The target was an AAA domain-containing protein from Betaproteobacteria, possibly a single domain of it.

Target sequence: MQTRKTQKSPKTKIIVVINQKGGPGKTTLSFHLAHAGLENEHSKVLCLDLDSQGTLSQYLTDDLDVISVTQGGVGDLFEGATPQPQKTTHPQIDLLHGHRELDRYDADQTAEERAYSTEMPDLLRGLGYDYIIIDTPPAVGLRHLSPLFWADIVVIPLEPAMSGISGFQNVLQVVDESISALNPKLKWVGVMNRANMRVKSQREKDTWMRKNYGNKILATLSTRTAVAEAMEESPARPVWSHRGAPKELRDQWRQVCAEIVCK

Starting minibinder sequence: MSSAKEVAEEIRELRASGVSDKEFVKELKKIAKRYPAGADRRKQLIGIIILMWKAMSGEDITDSDIVRVAERIASRRD

Computed backbone of the complex, before any changes:
């Protein structure tokens, strides 16, 4: 059937960034993935900020107060309203913003039914974007787990420490043993994040992860202040567009993020 | 007592027995398997995954969580 392009686009790729606990640069990675989705001047990217802190929303809008708007944004998905993506500082990136009252949906049975419905991924794909990038809250709950049922790719960042590896393995166990029954297309990738390869224990953990998981662990992203500096620009920018970033760091981040969005 | 109330009580008793989080998840899967082919398997699986995720994350499992999952496990499609 020659379908209407704007109503259903099976080519929309939904990418969620998730770990079991907060902290290992999840929002920074989500921001960079959104920019990596800009493959040309016609590319359209939508970000979903499911975190009540709304840090991704603040970076994308250059507006600390965006999280004070508690009507609309990503909340529309849980309310069963038609989502209304807003503009960001980048003309090709739109946003369903996070806000400080999102936590109320975590115990709401109606929001739960919507988030876990088989209709939610169809709704998202019908919005007409090439990429949807989903940033999740640090707290375990509805907004943390439900994107695994919508997504094509789950990106699991981890630090090179025992707690980071353990958290990664817990996410992977749920994905492989349980989520796959309900979302069999879901692919996963691991990203070793904030690694300092001058530290012996961190190198050993990086080696162990690559030995045990092979090419599913993408290139290790180094701990560098230039990434944080890029995010603190006004407006924030990806590290590969930050003048202060060394070429090696810019190439590393661009390559890893491009590899993720192309999977 | 409805099936959901019976499932919730069984999950409460299991939690109160003091088993580890891993054993709790294992026994929860056994509870769900006892429900017949008319059960809503998607709702059952989602309910199990919710508790499994919380248990493995070290989060508290509240009575509200148990009630909601029991309703999913006991739900019927038709």
């Amino acid at each position: 059937m020659q379908t209407r392009k704007t109503q259903k686009s099976p080519k929309t790729k939904i990418i969620v960034v998730i770990n079991q606990k907060g902290g290992p640069g999840k929002t920074t990675l989500s921001f960079h993935l959104a920019h990596a989705g800009l493959e040309n001047e016609h590319s359209k990217v939508l970000c979903l900020d499911l975190d009540s802190q709304g840090t991704l929303s603040q970076y994308l809008t250059d507006d600390l107060d965006v999280i004070s708007v508690t009507q609309g944004g990503v909340g529309d998905l849980f309310e069963g309203a038609t989502p209304q993506p807003q503009k960001t500082t980048h003309p090709q990136i739109d946003l369903l913003h996070g806000h400080r009252e999102l936590d109320r949906y975590d115990a709401d049975q109606t929001a739960e039914e919507r988030a876990y419905s088989t209709e939610m991924p169809d709704l998202l794909r019908g919005l007409g974007y090439d990429y949807i990038i989903i940033d999740t809250p640090p707290a375990v709950g509805l907004r943390h787990l439900s994107p695994l049922f919508w997504a094509d790719i789950v990106v699991i960042p981890l630090e090179p420490a025992m707690s980071g590896i353990s958290g990664f393995q817990n996410v992977l166990q749920v994905v492989d043993e349980s989520i796959s029954a309900l979302n069999p297309k879901l692919k996963w990738v691991g990203v070793m994040n904030r690694a300092n390869m001058r530290v012996k224990s961190q190198r050993e953990k990086d080696t162990w992860m690559r030995k045990n998981y092979g090419n599913k662990i993408l290139a290790t992203l180094s701990t560098r202040t230039a990434v944080a500096e890029a995010m603190e620009e006004s407006p924030a920018r990806p590290v590969w567009s930050h003048r202060g970033a060394p070429k090696e760091l810019r190439d590393q981040w661009r390559q890893v993020c491009a590899e993720i969005v192309c999977k | 007592m409805s099936s959901a109330k019976e499932v919730a009580e069984e999950i409460r008793e299991l939690r109160a027995s003091g088993v580890s989080d891993k054993e709790f998840v294992k026994e929860l899967k056994k509870i769900a398997k006892r429900y017949p082919a008319g059960a809503d398997r998607r709702k059952q699986l989602i309910g199990i995954i919710i508790l499994m995720w919380k248990a493995m994350s070290g989060e508290d499992i509240t009575d509200s969580d148990i009630v909601r999952v029991a309703e999913r496990i006991a739900s019927r499609r038709d």

All structures and binding outcomes described here were predicted by a computer model, and none was measured.

## Variant 1: I73L

Binder residue I73, in helix 4, had no stable contact with the target. The substitution I73L was predicted to be neutral and was not kept. Leucine made no lasting contact either, so exchanging these similar side chains probably mattered little.

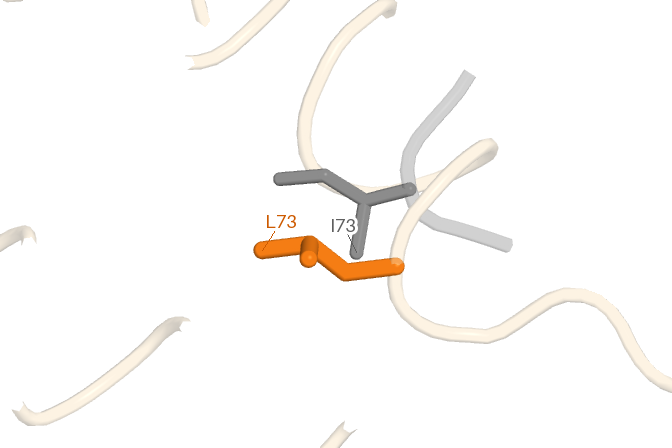
I73L, with no target residue near enough to draw; close-ups show old side chains in gray, new ones in orange and target residues in blue. In every panel, a dashed line is a polar contact in that particular model; the text goes by what most predictions agree on, which may be fewer bonds.

## Variant 2: W53T, M56L, E71R

In binder helix 3, W53 lay against target I18, V140, H144, L145, V171 and V174 and hydrogen-bonded to H144, while M56 touched N170 and Q173. E71, in helix 4, grazed target Q109.

The combination was predicted to be beneficial and became the current lead. T53 retained V140, L145 and V174, and R71 remained peripheral. New hydrogen bonds joined the L56 backbone to target Q20, and binder E59 to the target V140 backbone. A smaller residue at 53 may have let the helix settle better, although no substitution was tested alone.

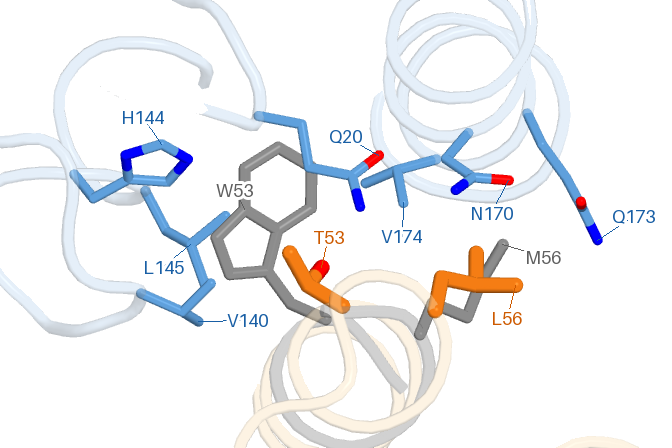
W53T and M56L among target Q20, V140, H144, L145, N170, Q173 and V174.

## Variant 3: L45K

L45, in helix 3, rested on target L182. L45K scored about level with the current lead and was set aside. Lysine still touched L182, presumably through the hydrocarbon part of its side chain.

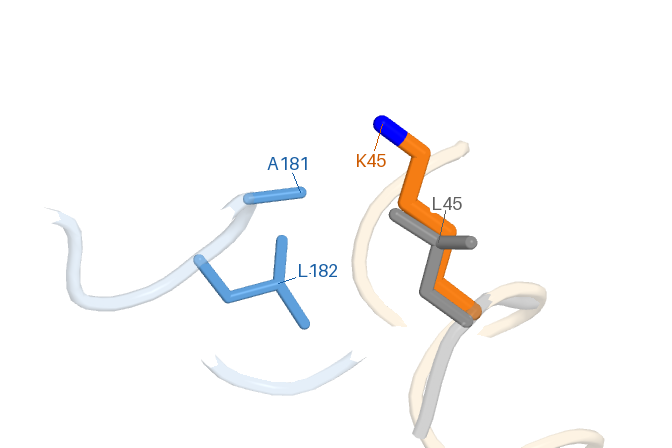
L45K beside target A181 and L182.

## Variant 4: M52Q, L56Y, E59R

Binder M52 touched target Q173 and V174, L56 met Q20, N170 and Q173, and the loop residue E59 engaged V140. Replacing all three was neutral in the prediction, leaving the lead unchanged. Q52 hydrogen-bonded to target E177 and S178, Y56 to E177, and R59 to the Q20 backbone. These gains may have merely offset lost contacts, including the bond from E59 to V140.

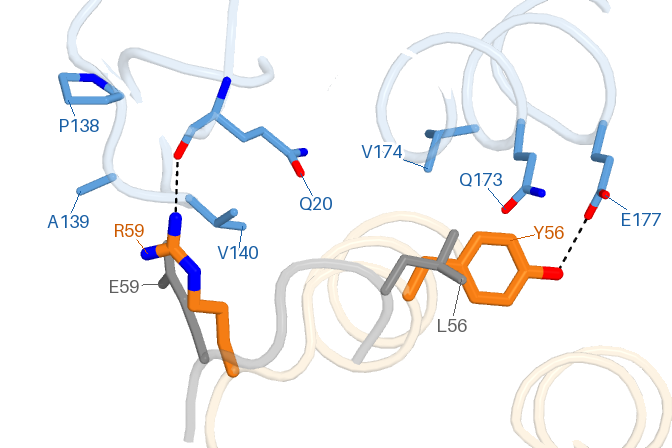
L56Y and E59R with target Q20, P138, A139, V140, Q173, V174 and E177.

## Variant 5: L45V, I46V, L56N, S57F

Along helix 3, L45 touched target L182, and I46 touched Y116, F149 and L182. L56 met target N170 and Q173 and, like S57, contacted Q20.

This variant was inferior by the score and was discarded. F57 reached additional target residues, but V46 lost F149 and L182, and N56 kept only a hydrogen bond to N170. Reduced nonpolar packing plausibly outweighed what the phenylalanine added.

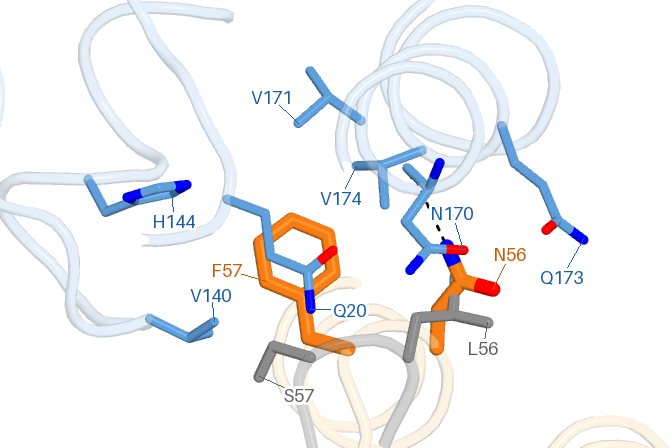
S57F and L56N near target Q20, V140, H144, N170, V171, Q173 and V174.

## Variant 6: R42I, I46Y, I49T, M52S

Binder R42, in helix 3, hydrogen-bonded to the backbone of target Y116 and lay against T118 and L182. I46 and I49 together covered target Y116, F149, S178, I179 and L182, while M52 met Q173 and V174.

The set was predicted to be strongly deleterious and was rejected. No reliable bound arrangement emerged, so new contacts could not be assigned. Losing the arginine while placing hydroxyl groups against a largely hydrophobic surface was a possible cause.

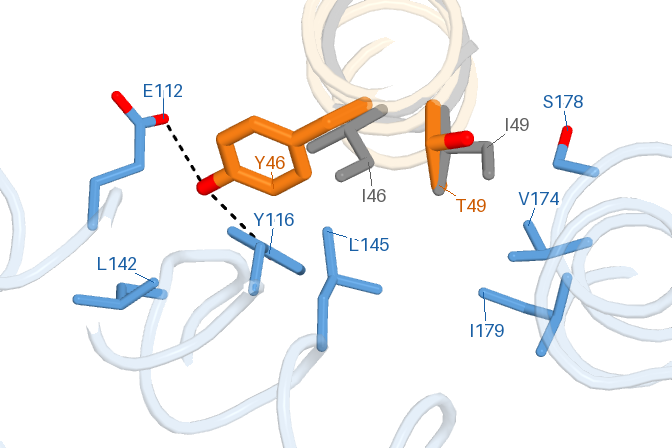
I49T and I46Y with target E112, Y116, L142, L145, V174, S178 and I179.

## Variant 7: I49M

I49 sat against target F149, S178 and I179. The model judged I49M neutral, and isoleucine stayed. Methionine gave up I179 but reached Y116, L145 and V174, while the salt bridge from binder R68 to target E112 disappeared. The site apparently accommodated either hydrophobic shape.

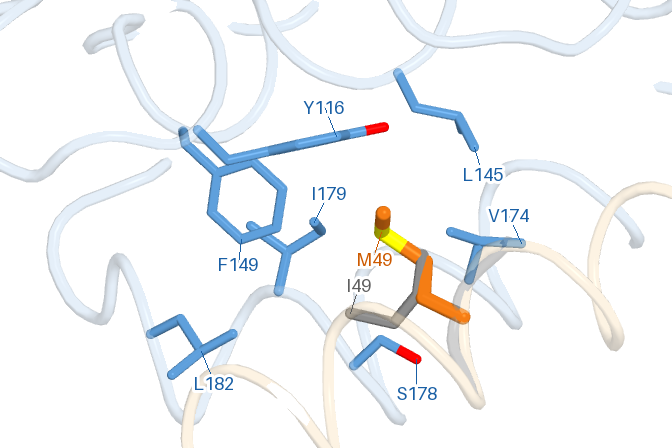
I49M amid target Y116, L145, F149, V174, S178, I179 and L182.

## Variant 8: I50V, K54E, E59D

In helix 3, I50 touched target Y116 and L145, and K54 touched V140. Binder E59 also lay against V140 and hydrogen-bonded to its backbone.

Together the substitutions were predicted to be deleterious, and they were dropped. E54 still met V140, but V50 lost Y116, and D59 lost the hydrogen bond. Both of those side chains were one carbon shorter than before, suggesting that reach mattered.

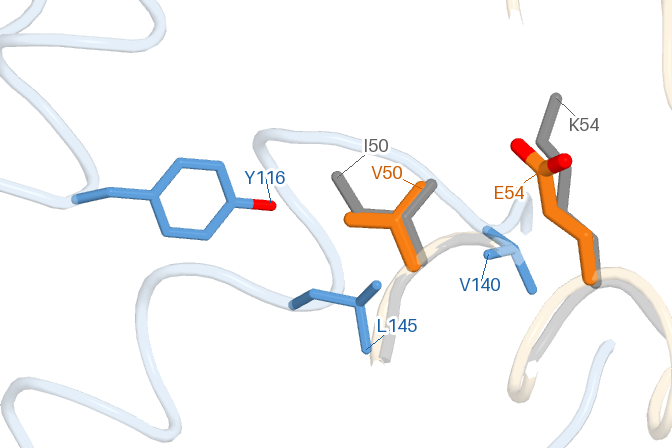
I50V and K54E beside target Y116, V140 and L145.

## Variant 9: R72H

R72, in helix 4, formed a salt bridge with target E112. R72H left the score essentially unchanged and was not adopted. Histidine hydrogen-bonded to the same glutamate, which may have been sufficient with binder R68 also contacting it.

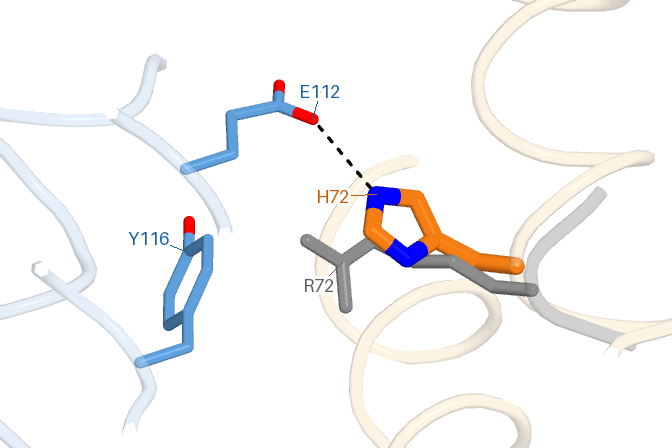
R72H with target E112 and Y116.

## Variant 10: P36K

The binder loop residue P36 had no persistent target contact. P36K proved superior by the score and became the current lead. Lysine formed no steady contact either, and the bond from the L56 backbone to target Q20 was lost, so the contacts did not explain the gain.

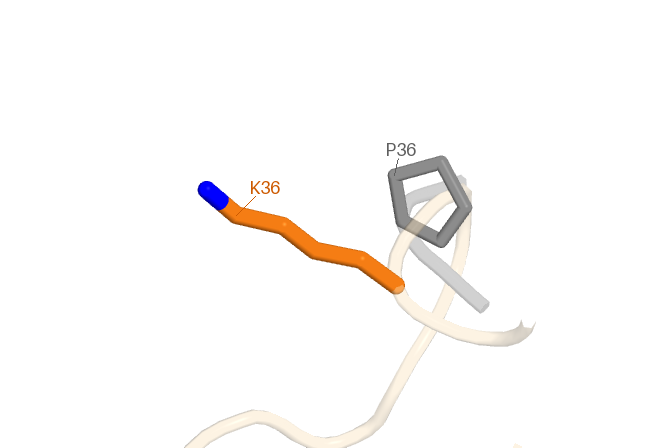
P36K, with no target residue close enough to draw.

## Variant 11: R42A, L45I, R68Q

R42 engaged target Y116, T118 and L182, L45 touched L182, and R68, in helix 4, paired with E112. Their joint replacement was far inferior by the score and was not retained. I45 preserved its contact, but A42 only brushed L182, Q68 lost the salt bridge, and binder I50 parted from target Y116. Removing the arginines probably loosened the hold around target E112 and Y116.

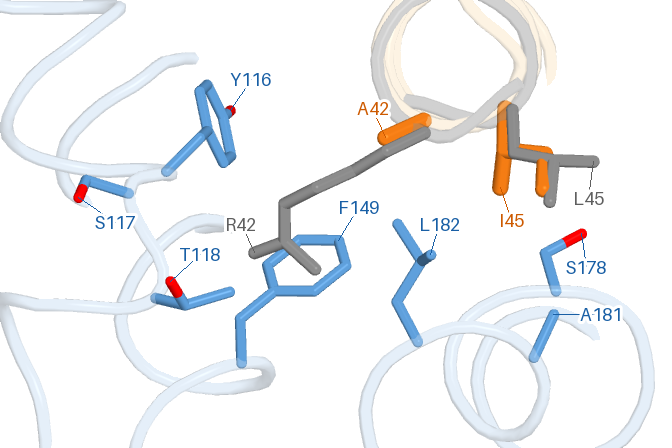
R42A and L45I near target Y116, S117, T118, F149, S178, A181 and L182.

## Variant 12: K22N, R42H, M52T, G58W

Neither K22, in binder helix 2, nor the loop residue G58 contacted the target consistently. R42 met target Y116, T118 and L182, and M52 met Q173, V174 and E177.

The predicted effect was strongly deleterious, so the current lead stood. H42 kept the hydrogen bond to Y116 but lost T118, while N22, T52 and W58 scarcely reached the target. Shorter side chains at 42 and 52 may have been responsible, though replacing the flexible glycine could also have contributed.

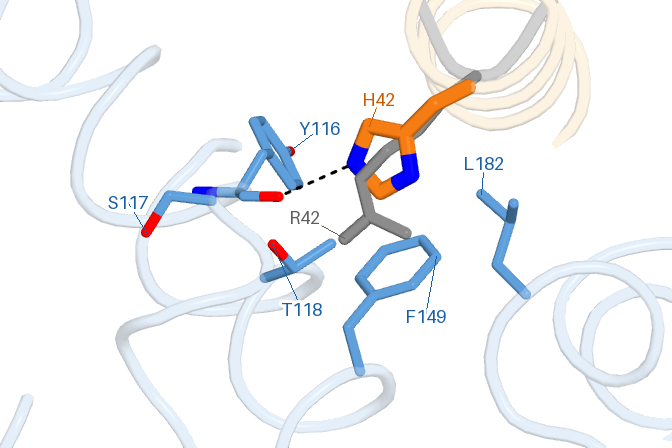
R42H with target Y116, S117, T118, F149 and L182.

## Variant 13: K22Q, I48V, S57A, R68K

Binder K22 and I48, the latter in helix 3, lacked stable target contacts. S57 lay against target Q20 and bonded to it through its backbone, while R68 paired with E112.

These substitutions were predicted to be beneficial and gave a new current lead. Q22 hydrogen-bonded to target Q173, K68 preserved the salt bridge, and V48 remained out of contact. A57 still touched Q20, its backbone now bonding to target K21, and L56 regained its bond to Q20. The added polar contacts may have helped, but no single substitution could be credited.

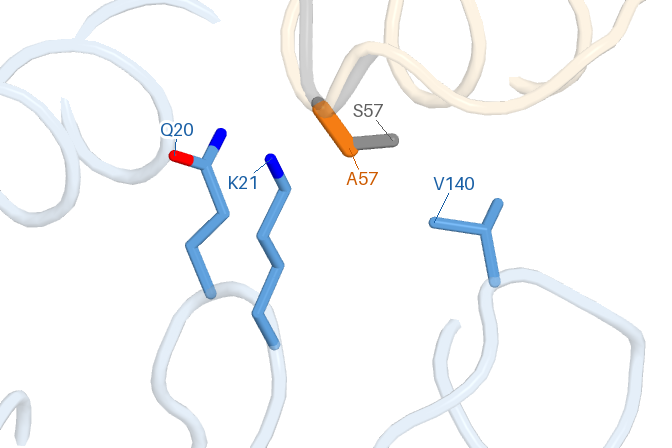
S57A beside target Q20, K21 and V140.

## Variant 14: L45I, M52L, L56Y

L45 touched target L182, M52 spanned Q173, V174 and E177, and L56 met Q20, N170 and Q173. The variant was inferior by the score and was discarded. I45 kept L182, but L52 retained only V174. Y56 lost Q20 and hydrogen-bonded to Q173, while binder Q22 lost its own bond to that residue. Since Y56 had been tolerated in variant 4, its new neighbors may have mattered more than the tyrosine itself.

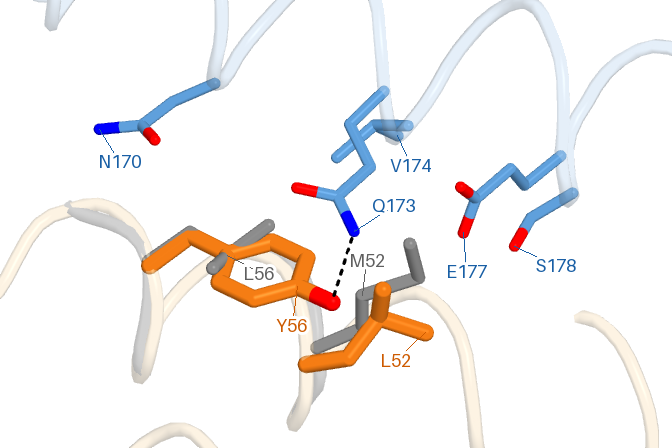
L56Y and M52L with target N170, Q173, V174, E177 and S178.

## The resulting design

Variant 13 was the best overall, carrying W53T, M56L, E71R, P36K, K22Q, I48V, S57A and R68K. It was predicted to be far superior to the starting design, with a confidently modelled interface.

Final sequence: MSSAKEVAEEIRELRASGVSDQEFVKELKKIAKRYKAGADRRKQLIGVIILMTKALAGEDITDSDIVKVARRIASRRD

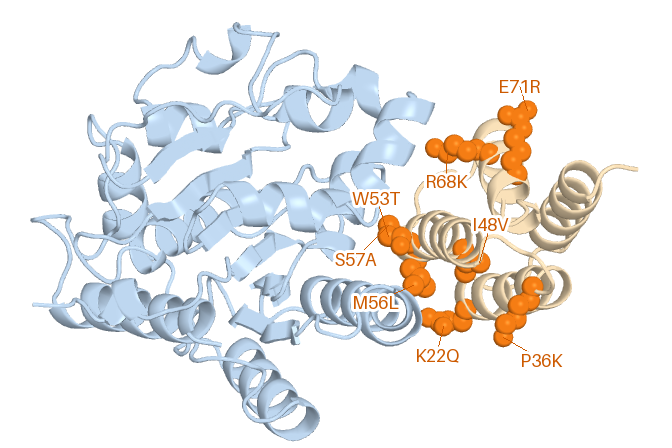
The final complex, with the target in pale blue, the binder in pale orange and substituted side chains as orange spheres.

## What the predictions favored

Helix 3 carried most of the interface. The predictions favored sizable hydrophobic side chains at binder positions 46, 49 and 50, facing target Y116, L145, F149, I179 and L182. Position 49 accepted methionine, and position 45 tolerated lysine. Further along, the preferred combination was M52, a compact T53, L56 and a small A57.

Polar contacts surrounded this core. Binder R42 and E59 bonded to the backbones of target Y116 and V140, Q22 bonded to Q173, and K29 paired with E177. Target E112 was matched by a positive side chain at binder position 68 and arginine or histidine at 72.

The predictions argued against replacing R42, a change shared by every severe loss, and against shortening residues 46, 50 or 59 or making the core polar. Those warnings came from combined substitutions, so each residue's share remained uncertain.